# Substitutions in a minibinder against a HicB family antitoxin

The target was the type II toxin-antitoxin system HicB family antitoxin from Oceanospirillum.

Target sequence: MKHKGYLGSVEFDLNQQLLHGKIEAVNDLVTYEAKDIAGLKTAFEEAVDDYLATCEEQGKVPDKPMNGSFNIRIGEELHKKVYLMSLEKGCSINDVIKQSVANYLEGKGRSAQLRIKDDIYLNMENIVSIKWDDECLLIGLNGGHPFYRVFVGEHDVELEAHAGVEVNEFHRIKRQITEYRGQ

Starting binder sequence: SRLDRQLAYLRREFADVRVRERDGEIDVFAYDRDGRLRERYLVRIRERGGFRHYTQLLMPLRPMQ

Computed backbone of the complex, before any changes:
Amino acid sequence: MKHKGYLGSVEFDLNQQLLHGKIEAVNDLVTYEAKDIAGLKTAFEEAVDDYLATCEEQGKVPDKPMNGSFNIRIGEELHKKVYLMSLEKGCSINDVIKQSVANYLEGKGRSAQLRIKDDIYLNMENIVSIKWDDECLLIGLNGGHPFYRVFVGEHDVELEAHAGVEVNEFHRIKRQITEYRGQ
Amino acid sequence: SRLDRQLAYLRREFADVRVRERDGEIDVFAYDRDGRLRERYLVRIRERGGFRHYTQLLMPLRPMQ
């Protein structure tokens, strides 16, 4: 449900046999209830209007859906590192934090799987080291097999822990590893 | 009630929780062990057509001006 830019939820309480909801994506809590859908829509619209009126009476600016500003404490060590990064990049501490959060959220929704070839994937969480030259990438892994090698060019068939790739794929693989590791 | 649940939560998390009711509005103040105000809420509960509407504002800790 939508009214004056606010979104409202719809839920059914089997125990009380009534419909209820709340205004979504605001810090304040506003709830409403009714016995049927038509009544719930009316209740929601009145709750929004009453919320806005109450805020005006109290001299409070009504919440909008999450405005992007909040307070956090990241500790002394991270604070120093973020500050130094801001100087290196020529941007604000705020910009560094925004980019870091965006990267984390993107990474949480993406696979840690690195595609070497259509049938060969590595888990980037297992990469402990990387070394390269113009034509060879040596990937150090934790666990059973200590190293994986990626070469520029046509690969030899069925060498264990080796893959030959085209030069553009070589650079893609190197880039994806370094970006995942934060380098 | 929803208010009772909110008060129970605040009393677990804060050293002192004070409630003031006036003209159908309920002010809730939560203080830490040092006596600093940490959270403030204004609660209004209304009935329309036999149904309850609950409004809880997170208030600024000091005046807006």

All structures and binding effects described here were predicted by computation, and none was measured in an experiment.

Round 1. R44K, on binder strand 3, left predicted affinity about the same, and the starting design remained the parent. Like arginine, lysine lay against target T54, hydrogen-bonded to it and formed a salt bridge with target E57. Either long, basic side chain seemed to suit this helical surface.

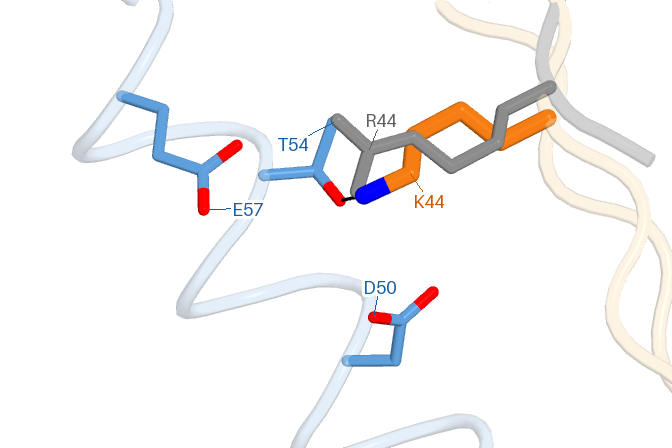
R44K beside target D50, T54 and E57, with the old side chain in gray, the new one in orange and target residues in blue. These views use one predicted model apiece and draw its polar contacts as dashes; the text follows the consensus of the predictions, so the two can differ.

Round 2. With F51R, on binder strand 4, predicted affinity increased, and the variant became the parent. Phenylalanine had rested on target E33, A34 and K35. Arginine instead reached target A43 and took over the salt bridge to target E46 from binder R48. Pairing with that acid from position 51 was probably worth more than an aromatic ring on a largely charged patch.

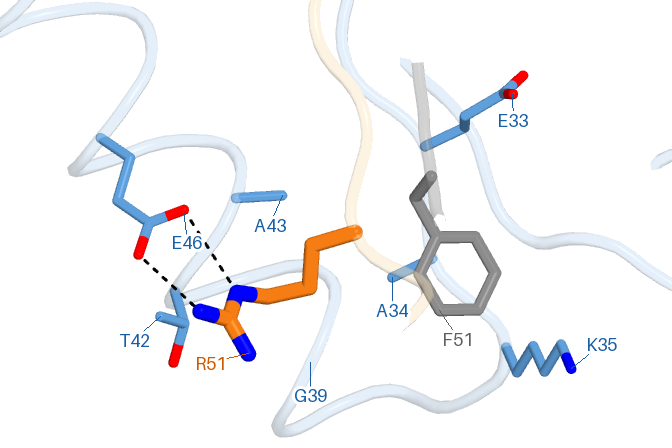
F51R with target E33, A34, K35, G39, T42, A43 and E46.

Round 3. The strand 4 substitution Y54A ranked lower than the parent. Tyrosine had only grazed target L29, V30 and T31, whereas alanine made a backbone hydrogen bond to T31, and binder R48 and H53 gained polar contacts. These changes did not account for the decline.

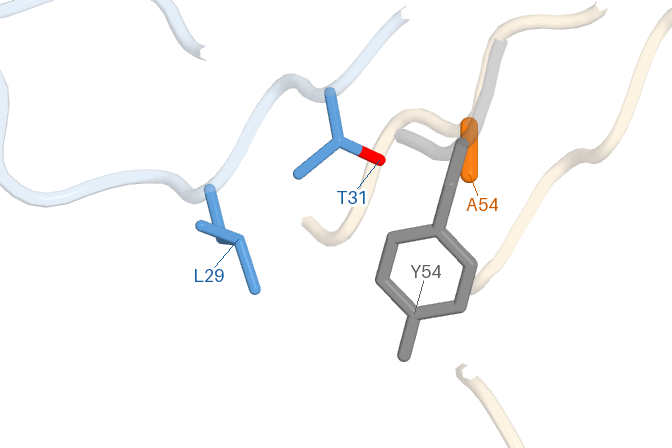
Y54A near target L29 and T31.

Round 4. L58R, farther along the same strand, was expected to reduce affinity and was not kept. The backbone hydrogen bond to target D28 survived, and arginine added contact with target N27. No lost interaction explained the result, although a flexible, charged side chain may sit less comfortably here than leucine.

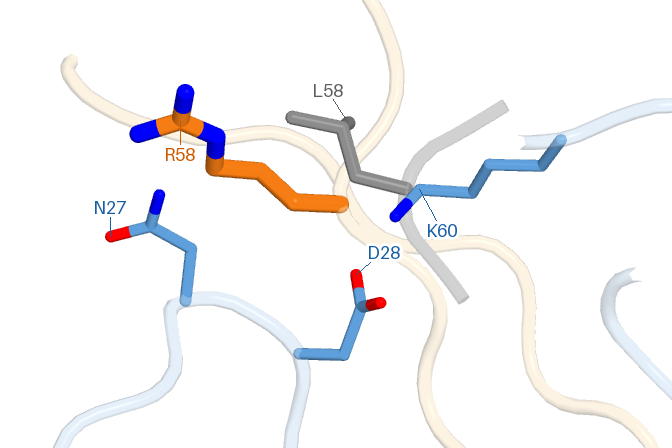
L58R alongside target N27, D28 and K60.

Round 5. The combination R44V/R52K/L57V ranked worse than the parent. On binder strand 3, V44 retained contact with target T54 and added Q58. On strand 4, position 52 had no lasting target contact before or after, while V57 gave up leucine's packing against target D28 and Q58 and merely brushed D28 and T54. Binder R51 and H53 also lost packing. The shorter side chain at 57 was a plausible cause, but it was not tested alone.

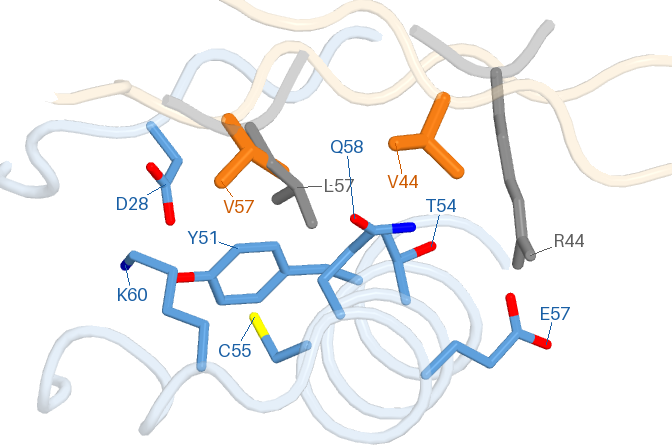
L57V and R44V among target D28, Y51, T54, C55, E57, Q58 and K60.

Round 6. Predicted affinity decreased with Y54Q, so the parent stood. As with alanine, a backbone hydrogen bond to target T31 replaced tyrosine's faint contacts with target L29, V30 and T31. Tyrosine may have contributed something these contacts did not show, such as support for the binder's own strand.

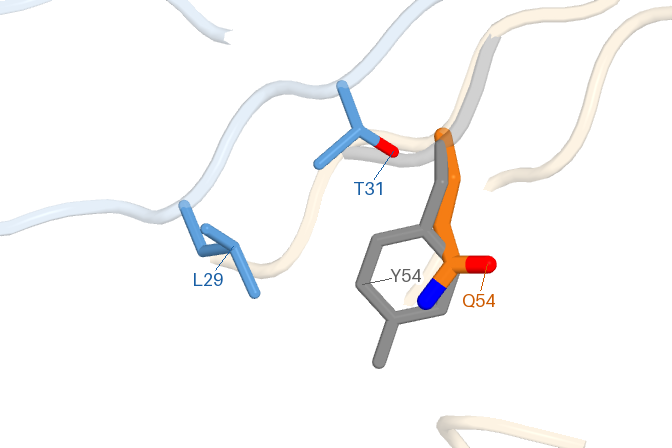
Y54Q next to target L29 and T31.

Round 7. F14Y/R44K/Q56F ranked higher, and all three substitutions passed into the new parent. Binder loop position 14 made no persistent target contact with either ring. K44 stayed against target T54 and added packing and a hydrogen bond with target Q58. F56 kept glutamine's backbone pairing and side-chain contact with target L29, but offered that leucine a nonpolar partner. Elsewhere, binder R5, Q6 and R46 gained contacts with target L18, L29 and T54, respectively. The earlier neutral result for R44K made position 56 an attractive explanation, though the credit could not be assigned.

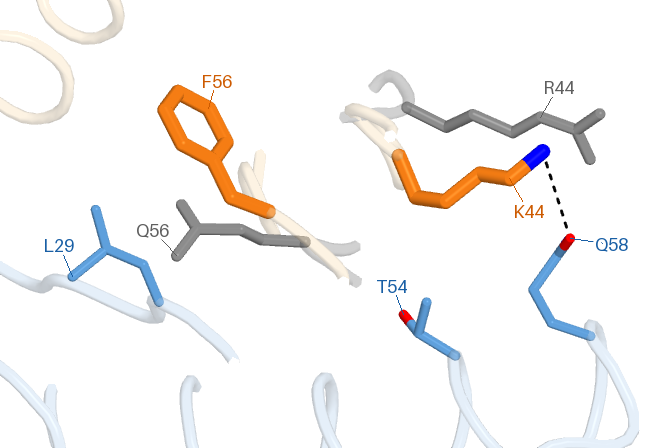
R44K and Q56F with target L29, T54 and Q58, the old binder superimposed on the new pose.

Round 8. Y54R ranked about level with the parent and was not adopted. Arginine skimmed target L29, V30 and T31 just as tyrosine had, which suggested that a large side chain could serve here without being aromatic. Binder R2 lost its contacts with target T31, while binder R5 and L57 gained ones with target H20 and K60, respectively.

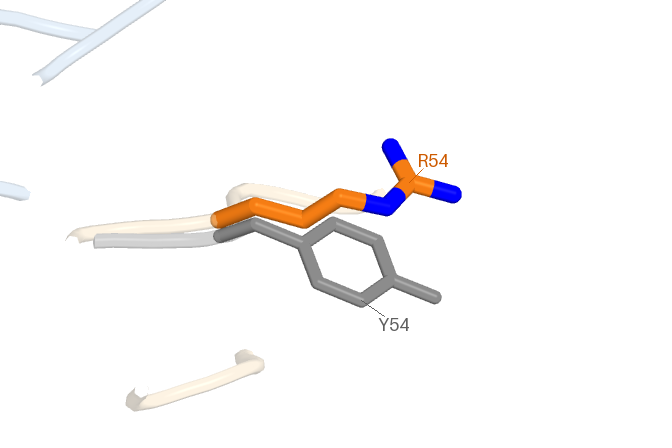
Y54R, with no target residue near enough to be drawn.

Round 9. Y9H/L10N/Y54W was far inferior to the parent by the score. On binder helix 1, Y9 had lain across target H20, G21, K22, L29 and T31, hydrogen-bonding to H20 and the G21 backbone. Histidine held none of these contacts. Next to it, the polar N10 scarcely reached target L29, against which leucine had packed. On strand 4, W54 gained a backbone hydrogen bond to target T31 and contact with E33, and the binder as a whole shifted. Loss of the helix contacts probably did much of the damage, although the three effects were not separated.

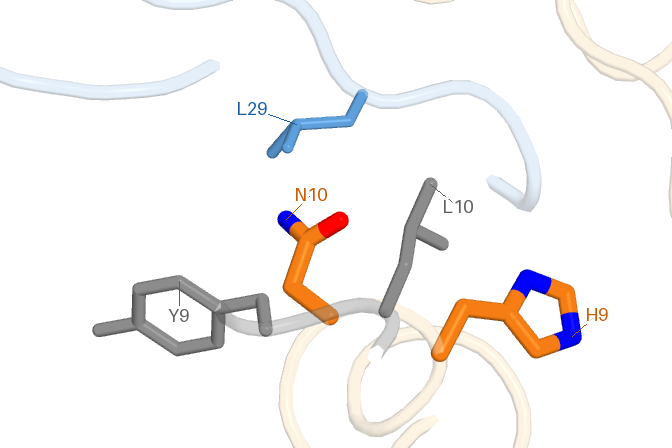
Y9H and L10N near target L29, with the old binder overlaid on the new pose.

Round 10. L57H, on strand 4, lowered predicted affinity. Histidine preserved leucine's contacts with target D28 and Q58 and even hydrogen-bonded to D28, while binder R2 let go of target T31. The new bond may not have repaid the cost of partly removing a polar ring from water.

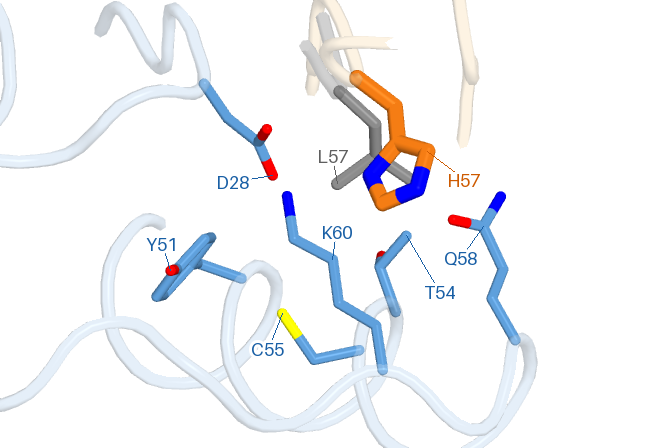
L57H among target D28, Y51, T54, C55, Q58 and K60.

Round 11. L57M ranked below the parent, leaving leucine in place. Methionine touched target Q58 and K60 but no longer D28, and binder R2 and R5 lost some contacts. Since methionine is also nonpolar, leucine's branched shape seemed to matter along with its hydrophobicity.

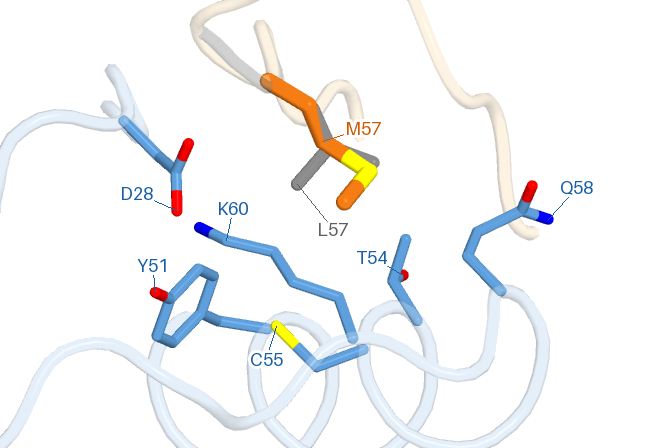
L57M among target D28, Y51, T54, C55, Q58 and K60.

Round 12. R12K/K44R/R46K made no appreciable difference to predicted affinity, and the parent was retained. On binder helix 1, K12 preserved the salt bridge to target E11. On strand 3, R44 kept target T54 but lost Q58, while K46 kept the salt bridge to target E57 and lost the one to D50, which binder R48 picked up. Every charge was conserved, and these acidic patches appeared to tolerate the reshuffling.

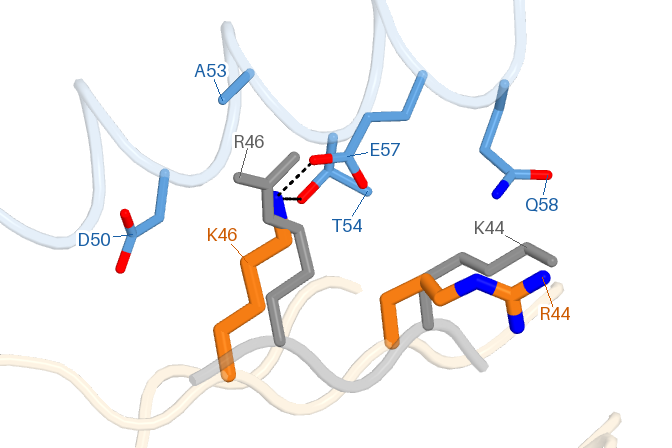
R46K and K44R facing target D50, A53, T54, E57 and Q58.

Round 13. R2L, in the binder's N-terminal loop, ranked worse and was dropped. Arginine had hydrogen-bonded to the side chain and backbone of target T31 and lain against T31 and E33. Leucine kept only the T31 packing. The pose moved, binder R5 lost target L18 and its salt bridge to E33, and binder Q6 lost its bond to the target L29 backbone. R2 had given up its T31 bonds without penalty in rounds 8 and 12, so the missing charge or the wider rearrangement was the likelier cause.

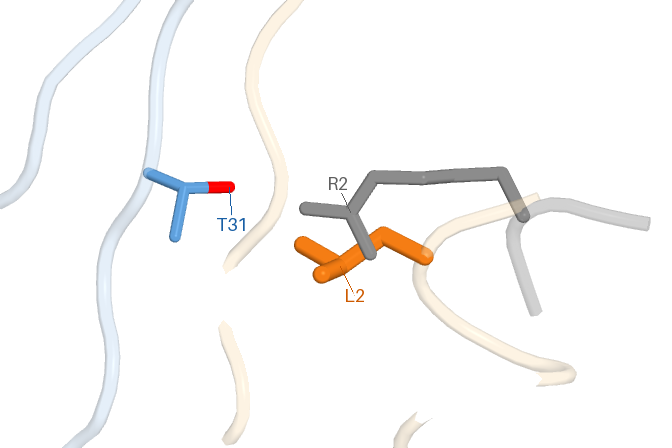
R2L beside target T31, with the old binder superimposed on the new pose.

Round 14. F56L, on strand 4, was expected to enhance affinity and gave the next parent. Leucine made the same backbone pairing and side-chain contact with target L29 as phenylalanine. Binder R5, R46 and Y54 gained hydrogen bonds to target H20, T54 and T31, respectively, as binder R2 released T31. The smaller nonpolar side chain may have let the surrounding interface settle more closely.

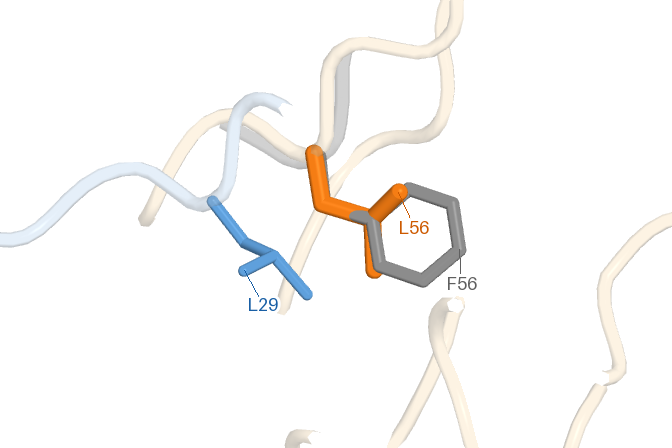
F56L against target L29.

Round 15. With L56S, predicted affinity decreased, and leucine stayed. Serine maintained the backbone hydrogen bond to target L29 but lost the packing against it, and new contacts from binder R5 and T55 did not compensate. Strand pairing alone was apparently less favorable than pairing backed by nonpolar contact.

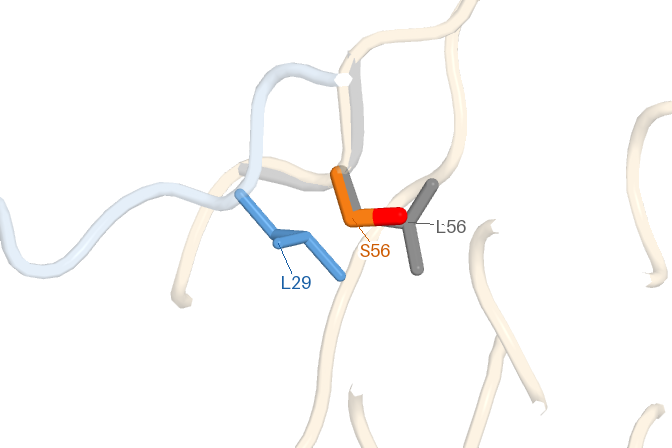
L56S near target L29, with the old binder overlaid on the new pose.

Round 16. R51A ranked lower than the parent. Cutting back this strand 4 side chain removed both the contact with target A43 and the salt bridge to target E46, although binder R48 came to rest against E46. Together with round 2, this suggested that arginine contributed in its own right, beyond removing the phenylalanine.

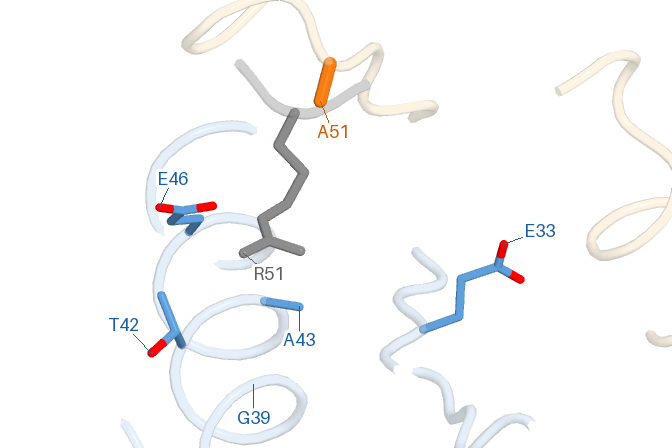
R51A with target E33, G39, T42, A43 and E46.

Round 17. Y54A, now made in the L56 parent, was inferior by the score. This time alanine lost the backbone hydrogen bond to target T31 and only grazed L29, V30 and T31, while binder H53 and T55 gained contacts. Alanine had ranked lower whether that bond appeared or vanished, so the bond was unlikely to be the explanation.

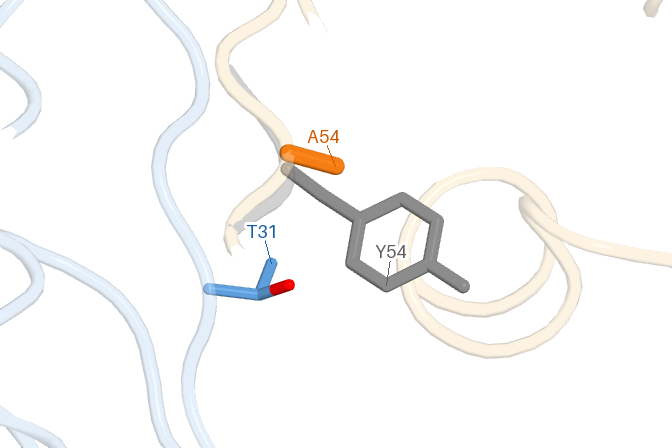
Y54A next to target T31.

The best design overall came from round 14. It differed from the start by F14Y/R44K/F51R/Q56L, ranked far higher and had a confidently predicted interface.

Final binder sequence: SRLDRQLAYLRREYADVRVRERDGEIDVFAYDRDGRLRERYLVKIRERGGRRHYTLLLMPLRPMQ

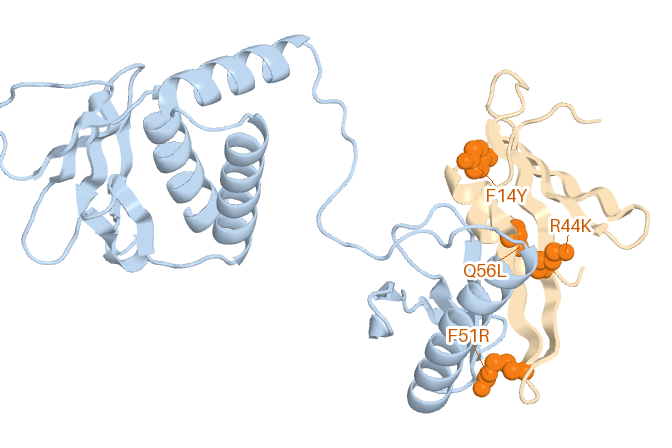
The final complex, with the target in pale blue, the binder in pale orange and side chains that differ from the start as orange spheres.

Overall, the predictions favored a binder whose strand 4 paired with target T31 and L29 through the backbone at positions 54 and 56. Leucine was preferred at binder position 56, against target L29, at 57, against target D28, Q58 and K60, and at 58, beside target N27 and D28. Binder position 54 accepted tyrosine or arginine, for reasons the contacts left unclear. On helix 1, binder Y9 and L10 also covered target L29 and seemed worth preserving, though they were changed only in combination.

Around this center, the models favored long, basic side chains facing the target's acids: arginine at binder position 51 for target E46, arginine at 2 near target E33, and apparently either arginine or lysine at 12, 44 and 46. They argued against phenylalanine or alanine at binder position 51, alanine or glutamine at 54, serine at 56, histidine or methionine at 57, arginine at 58 and leucine at 2, and most strongly against the combination Y9H/L10N/Y54W.